Q: The target is the sulfur reduction protein DsrE from Marinobacter: MDRRYLFVIDRAPYGDWSGRETLDMALSAAAFDQPVALLFTEAGVNWLREQQHPTAIEQKTVSRNLSAAALFGIEALYADQSSLDRFAMTQTDPSLDVTPITSIREVEDQFTDVVRL

The starting design is a 90-residue minibinder: SMTPAEKLRAILDRGYVLRDAIRRGASEEEKERIIKQIKSKIKRTAREEPGLPAENNGLFMALAEVVMSDDPLKDINEFIRAVRAVLAAQ

Predicted complex (target, then binder):
């Protein structure tokens, strides 16, 4: 059975390491040539905000984390549309290839493993 | 064909190239190009040297840390040390 992993990031990138740990697990799976995608839900959609000004080190780290995902073979970045709406995100960072979704269940059904921390 | 040590030495050489690029403030485009070359060598080594899979994953993650870090000079030095440690064990 071929494994396909969806890693869910549902917390903001600041003040909580659980999103970073999820990304690290996703990168490790991609290093072993497993098909991997990320799904951003709830406060996790804040990872996808366009960086409009230099701010704290944490915002630079967020930008670098997302660059690593694309560079190191994460196949897709999904964002829950209702969460984007709730956080008033009319646009995600245009440098990212983000796919908005309207049904988390339909996306999760495409994967053999859904990982939440 | 290349030995495991020769493959690791090739990775190390590109690591030094990346460090020099970081030190002189090269463009993000140039640094990404070098990172892709290193990533490609690590993945090729992982395929061709089944006796090194844990070390190769560790090198992959150390390289990803350079991209994710706010202190890329520190992290490229950590990557170089990691490659040298694996090479010394050969």
């Amino acid at each position: 059975m071929d494994r396909r992993y969806l890693f869910v990031i549902d917390r903001a990138p600041y003040g909580d390491w659980s999103g970073r740990e999820t990304l690290d697990m996703a990168l490790s799976a991609a290093a072993f040539d497993q098909p991997v995608a990320l799904l951003f839900t709830e406060a996790g959609v804040n990872w996808l905000r366009e960086q409009q000004h230099p701010t704290a080190i944490e915002q630079k780290t967020v930008s670098r984390n997302l660059s690593a995902a694309a560079l190191f073979g994460i196949e897709a970045l999904y964002a829950d549309q209702s969460s984007l709406d709730r956080f008033a995100m009319t646009q995600t960072d245009p440098s990212l290839d983000v796919t908005p979704i309207t049904s988390i269940r339909e996306v999760e059904d495409q994967f053999t493993d859904v990982v939440r921390l | 064909s290349m030995t495991p040590a020769e493959k690791l030495r090739a990775i190390l050489d590109r690591g030094y190239v990346l460090r020099d690029a970081i030190r002189r403030g090269a463009s993000e485009e140039e640094k990404e190009r070098i990172i892709k070359q290193i990533k490609s060598k690590i993945k090729r080594t992982a395929r061709e040297e089944p006796g090194l899979p844990a070390e190769n994953n560790g090198l992959f993650m150390a390289l990803a840390e350079v991209v994710m870090s706010d202190d890329p000079l520190k992290d490229i030095n950590e990557f170089i040390r990691a490659v040298r440690a694996v090479l010394a064990a050969q």

How does it sit on the target?

A: All structures and binding outcomes here are computed, not measured. The binder's second and third helices cover a hydrophobic patch formed by target L27, A31, F32, A68, L71 and F72. Around its edge, binder K43, E65 and D70 form salt bridges with target D33, R20 and R64, respectively. This design is the first reference, meaning the best so far, on which each trial builds.

Q: What does L63M/V67D do in helix 3?

A: Both original residues touch target F72, and V67 also meets target S67 and A68. The variant ranks far lower, with no reliable pose. Burying an aspartate is probably costly, though the trial doesn't separate the mutations.

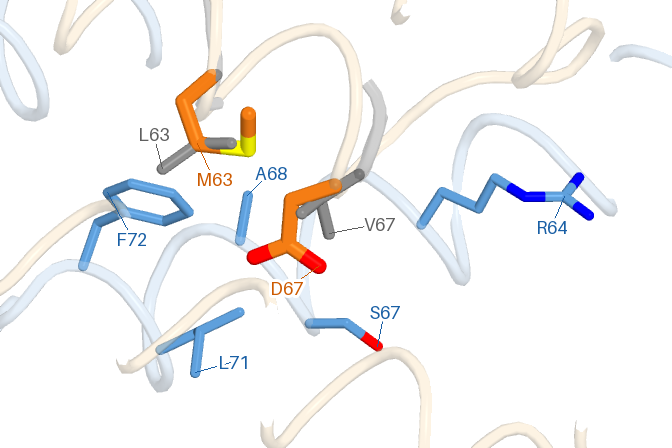
L63M/V67D overlaid on the reference pose near target A68 and F72, with old side chains gray, new ones orange and target residues blue. In every panel, a dashed line is a polar contact in that particular model; the text follows the consensus of the predictions, so the two can differ.

Q: And M68R, on the same helix?

A: Binder M68 rests against target R20, L27, N65 and A68. The mutation is predicted to boost binding and joins the reference. Arginine adds a salt bridge to target D24 and hydrogen bonds to target N65 and R64, which likely outweigh the nearby positive charge of R20.

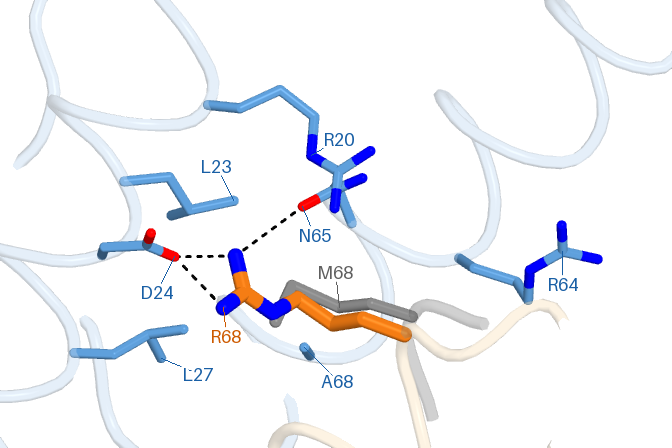
M68R among target R20, D24, R64 and N65.

Q: What about I35T/M61W/R68S?

A: Binder I35, in helix 2, touches target L71 and F72; M61 touches target L27 and S28; R68 pairs with target D24. Predicted binding is much weaker, and the binder's placement is uncertain. Lost hydrophobic contact, tryptophan crowding and the missing salt bridge could each contribute.

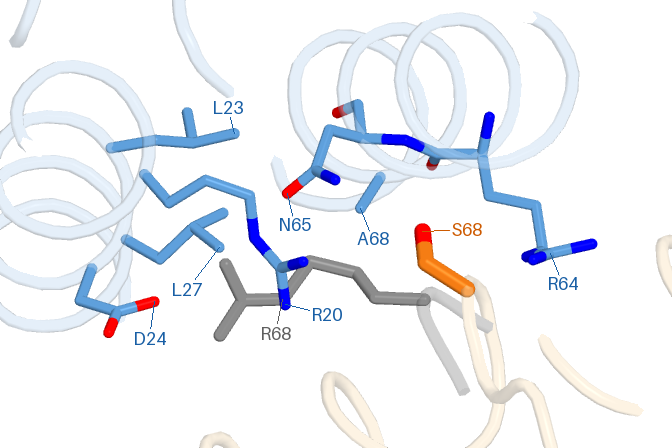
R68S overlaid on the reference pose near target R20, D24 and N65.

Q: How does K36V/K43N/A64W fare?

A: Binder K36 lies against target L71, K43 pairs with target D33, and A64 sits against target F72. The set is predicted to destabilize the complex greatly, leaving no dependable pose. Tryptophan may not fit alanine's space, and asparagine cannot form a salt bridge.

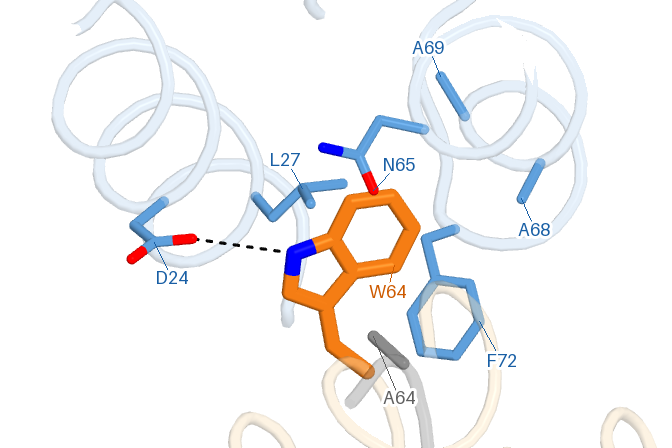
A64W near target L27, A68 and F72.

Q: And F60L/D70G?

A: Binder F60, in helix 3, contacts target A31 and F72, while D70, in the following loop, pairs with target R64. This ranks far lower and cannot be placed with confidence. Leucine may underfill the ring's space, while glycine removes a charge and may loosen the loop.

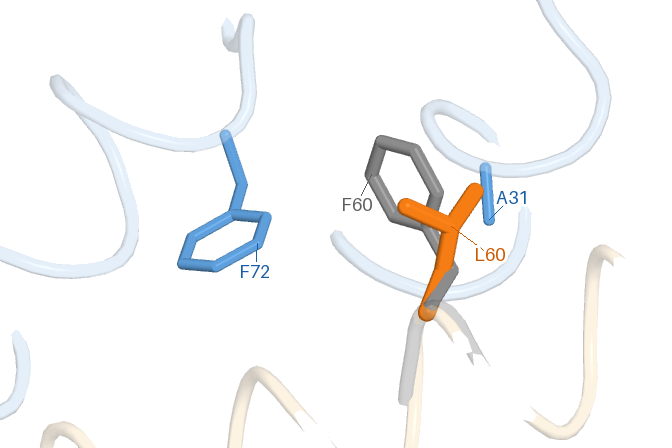
F60L overlaid on the reference pose beside target A31 and F72.

Q: What happens with A46I/P53A/D75M?

A: Binder A46 in helix 2 and D75 in helix 4 make no consistent target contact, and P53 in helix 3 only grazes target F32. The variant is predicted to bind much more tightly and becomes the reference.

I46 now reaches target A31 and F32, A53 settles against F32, and M75 still lacks a steady contact. Elsewhere, binder R47 pairs with target D33 and F60 reaches target L27, while K43 loses its hydrogen bond to target A30 and R68 leaves target L27. Better coverage of F32 and a helix relieved of proline are plausible reasons, but no mutation is isolated.

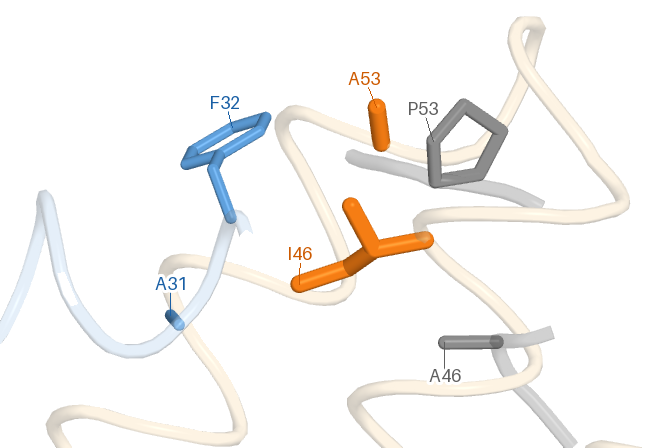
A46I/P53A beside target A31 and F32.

Q: What does I35K do?

A: Binder I35 leans on target L71 and F72. The mutation is predicted to diminish binding sharply, and no clear pose emerges. A charge probably suits these hydrophobic neighbors poorly.

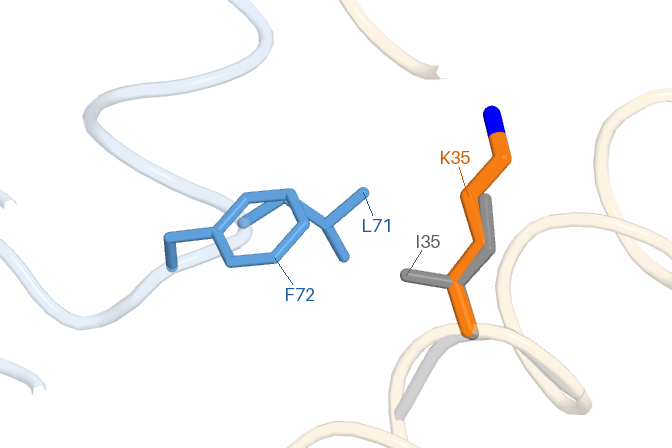
I35K overlaid on the reference pose beside target L71 and F72.

Q: And K39F, one turn along helix 2?

A: Binder K39 touches target F72 and hydrogen-bonds to the backbone of target L71. The variant ranks far lower. Phenylalanine keeps the F72 contact without the hydrogen bond. Binder V67 gains contact with target L71, and R68 loses its backbone hydrogen bond to target R64, suggesting that the bulky ring shifts the fit.

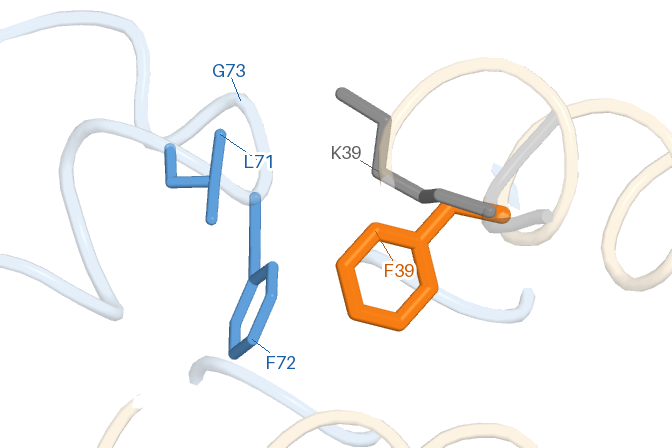
K39F near target L71, F72 and G73.

Q: What about V67S/D70W?

A: Binder V67 meets target A68 and F72, while D70 now just brushes target R64. Predicted binding is far weaker, with no trustworthy pose. Serine probably gives up useful hydrophobic packing, though tryptophan in the loop may also interfere.

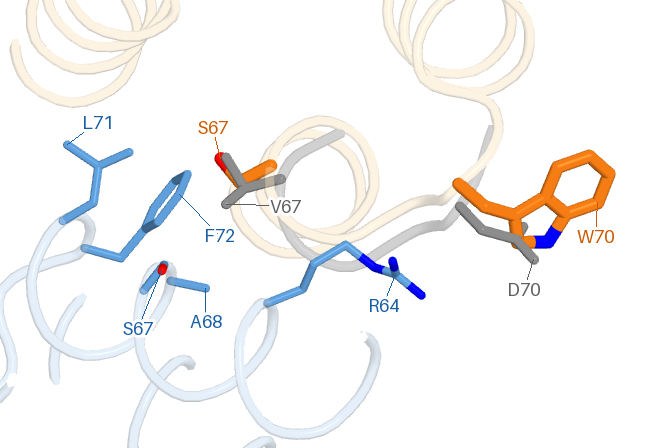
V67S/D70W overlaid on the reference pose near target R64, A68 and F72.

Q: How does K36L/K39I fare?

A: Binder K36 touches target L71, while K39 bonds to that residue's backbone and touches target F72. The pair is predicted to stabilize the complex and is carried forward. L36 rests on target L71 and I39 on target F72, so the hydrogen bond appears dispensable. Aliphatic side chains may suit this patch better than lysines, though either mutation could account for the gain.

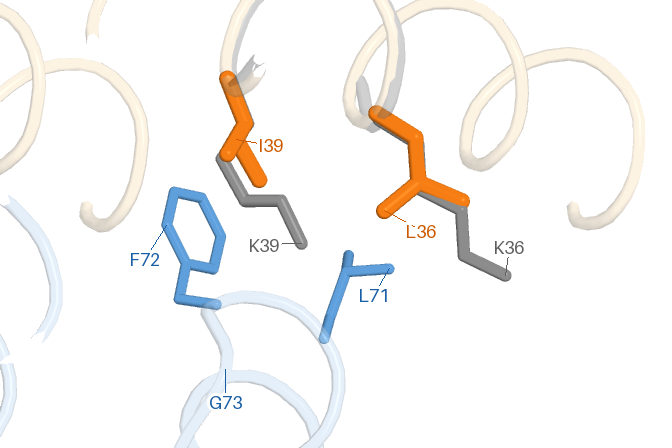
K36L/K39I near target L71 and F72.

Q: And E32K/N57M/R68L?

A: Binder E32, in helix 2, touches target L71. In helix 3, N57 hydrogen-bonds to target S28 and touches target F32, while R68 bonds to target D24 and N65. The variant ranks far lower. K32 loses steady contact, M57 lies against target S28, A31 and F32, and L68 touches target N65 and A68, with a backbone hydrogen bond to target R64. This packing apparently cannot replace the lost side-chain hydrogen bonds and salt bridge.

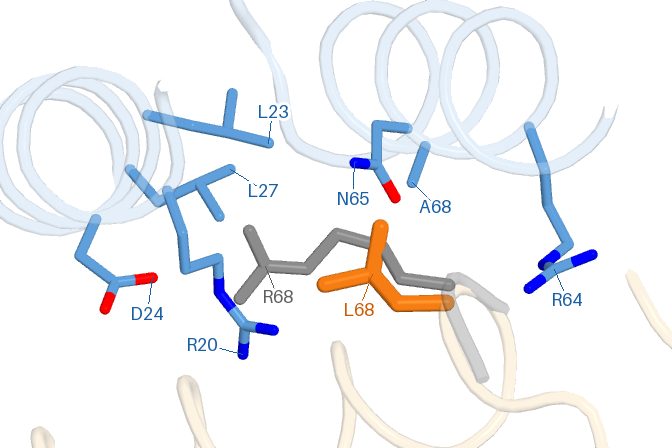
R68L among target D24, R64, N65 and A68.

Q: What does V67L do?

A: Binder V67 sits against target A68 and F72. The variant is predicted to bind more weakly. Leucine keeps A68 but loses F72, so shape seems to matter here as well as hydrophobicity.

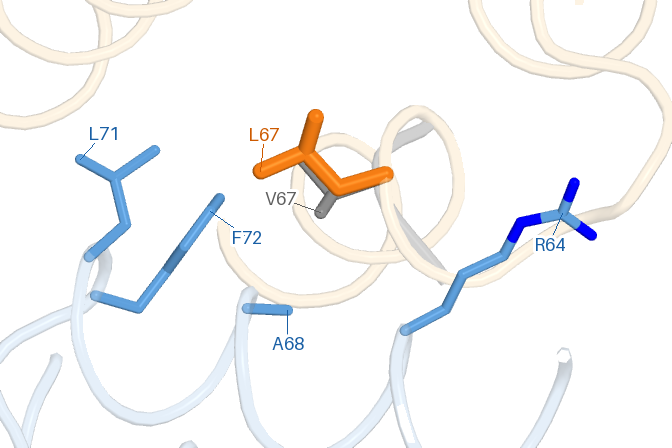
V67L near target A68 and F72.

Q: What happens with R47E/F60E/L63S?

A: Binder R47 pairs with target D33, F60 spans target L27, A31 and F72, and L63 also touches F72. These mutations are predicted to diminish binding greatly, leaving the pose unresolved. E47 probably repels target D33, while the other two put polar groups against the hydrophobic patch.

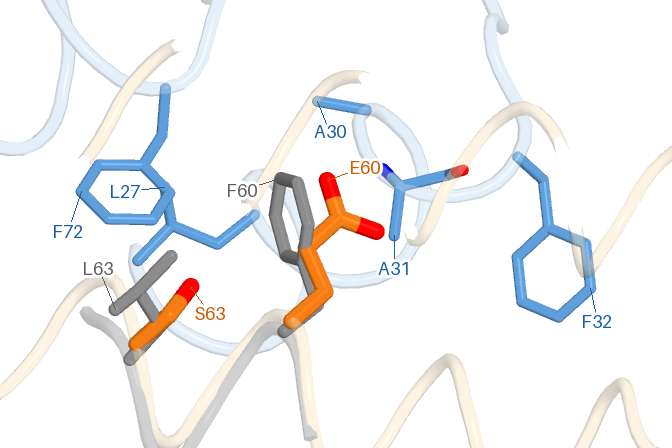
F60E/L63S overlaid on the reference pose near target L27, A31 and F72.

Q: And K43E/M61V/L63I?

A: Binder K43 touches target A31 and pairs with target D33; M61 lies across target D24, L27 and S28; L63 meets target F72. The set ranks far lower, without a reliable placement. Charge reversal beside D33 is a likely cause, though the beta-branched replacements may also fit helix 3 poorly.

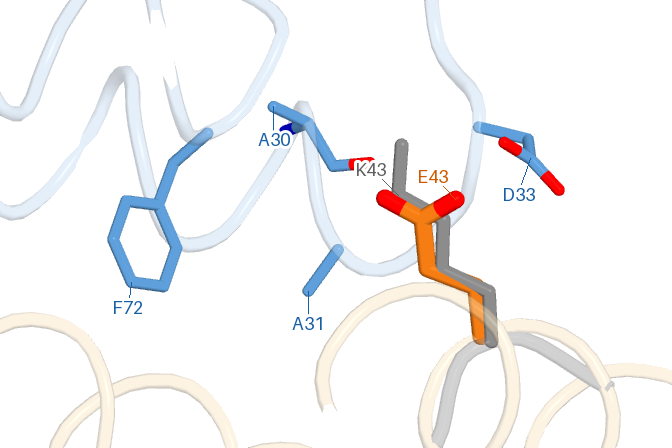
K43E overlaid on the reference pose near target A31 and D33.

Q: What about K43H alone?

A: This replaces the same lysine beside target A31 and D33. Predicted binding is much weaker, and the pose is again uncertain. Histidine is shorter and mostly neutral, which suggests that the position needs lysine's reach, its charge or both.

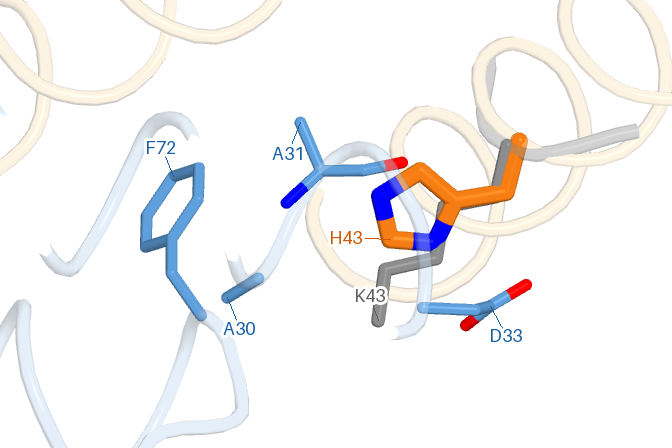
K43H overlaid on the reference pose near target A31 and D33.

Q: How does R68Y fare?

A: Binder R68 bonds to target D24 and N65 and touches target R20 and A68. The mutation is predicted to destabilize the complex severely. Tyrosine contacts target L27, R64, N65 and A68 and makes a backbone hydrogen bond to R64, while binder M61 loses target S28. Again, packing seems a poor substitute for arginine's polar bonds.

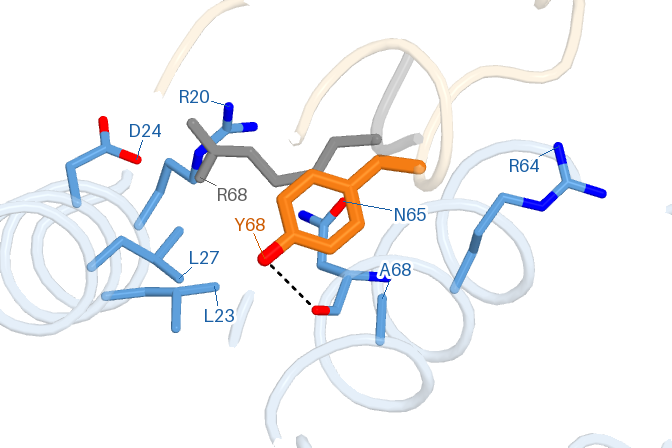
R68Y among target D24, L27, R64 and N65.

Q: Which design ranks highest overall?

A: The one carrying K36L/K39I/A46I/P53A/M68R/D75M, which ranks far higher than the start and has a confidently predicted interface: SMTPAEKLRAILDRGYVLRDAIRRGASEEEKERIILQIISKIKRTIREEPGLAAENNGLFMALAEVVRSDDPLKMINEFIRAVRAVLAAQ

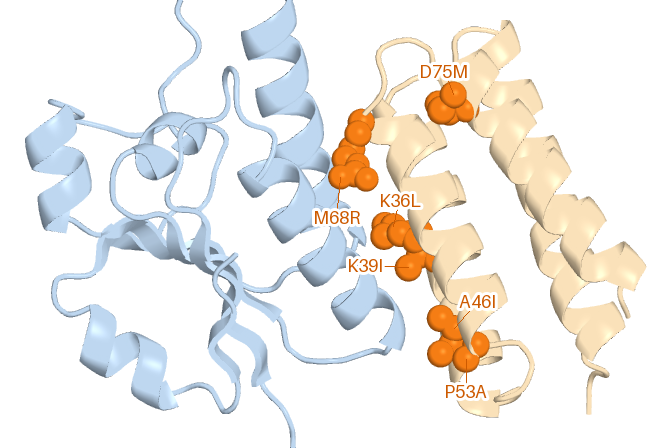
The final complex, with the target pale blue, the binder pale orange and side chains that differ from the start as orange spheres.

Q: What does this target want from a binder?

A: The predictions favor closely fitted hydrophobic side chains. Binder I35, L36 and I39 cover target L71 and F72, while binder F60, L63, A64 and V67 also gather around F72. Binder M61 lies over target L27, and binder I46 and A53 cover target F32.

At the rim, they favor long, positive side chains facing acids: binder K43 and R47 at target D33, and binder R68 at target D24. Binder N57 adds a hydrogen bond to target S28.

The evidence is clearest at binder positions changed alone. There the predictions argue against lysine at 35, an aromatic ring at 39, the larger leucine at 67, and giving up the salt bridges at 43 and 68.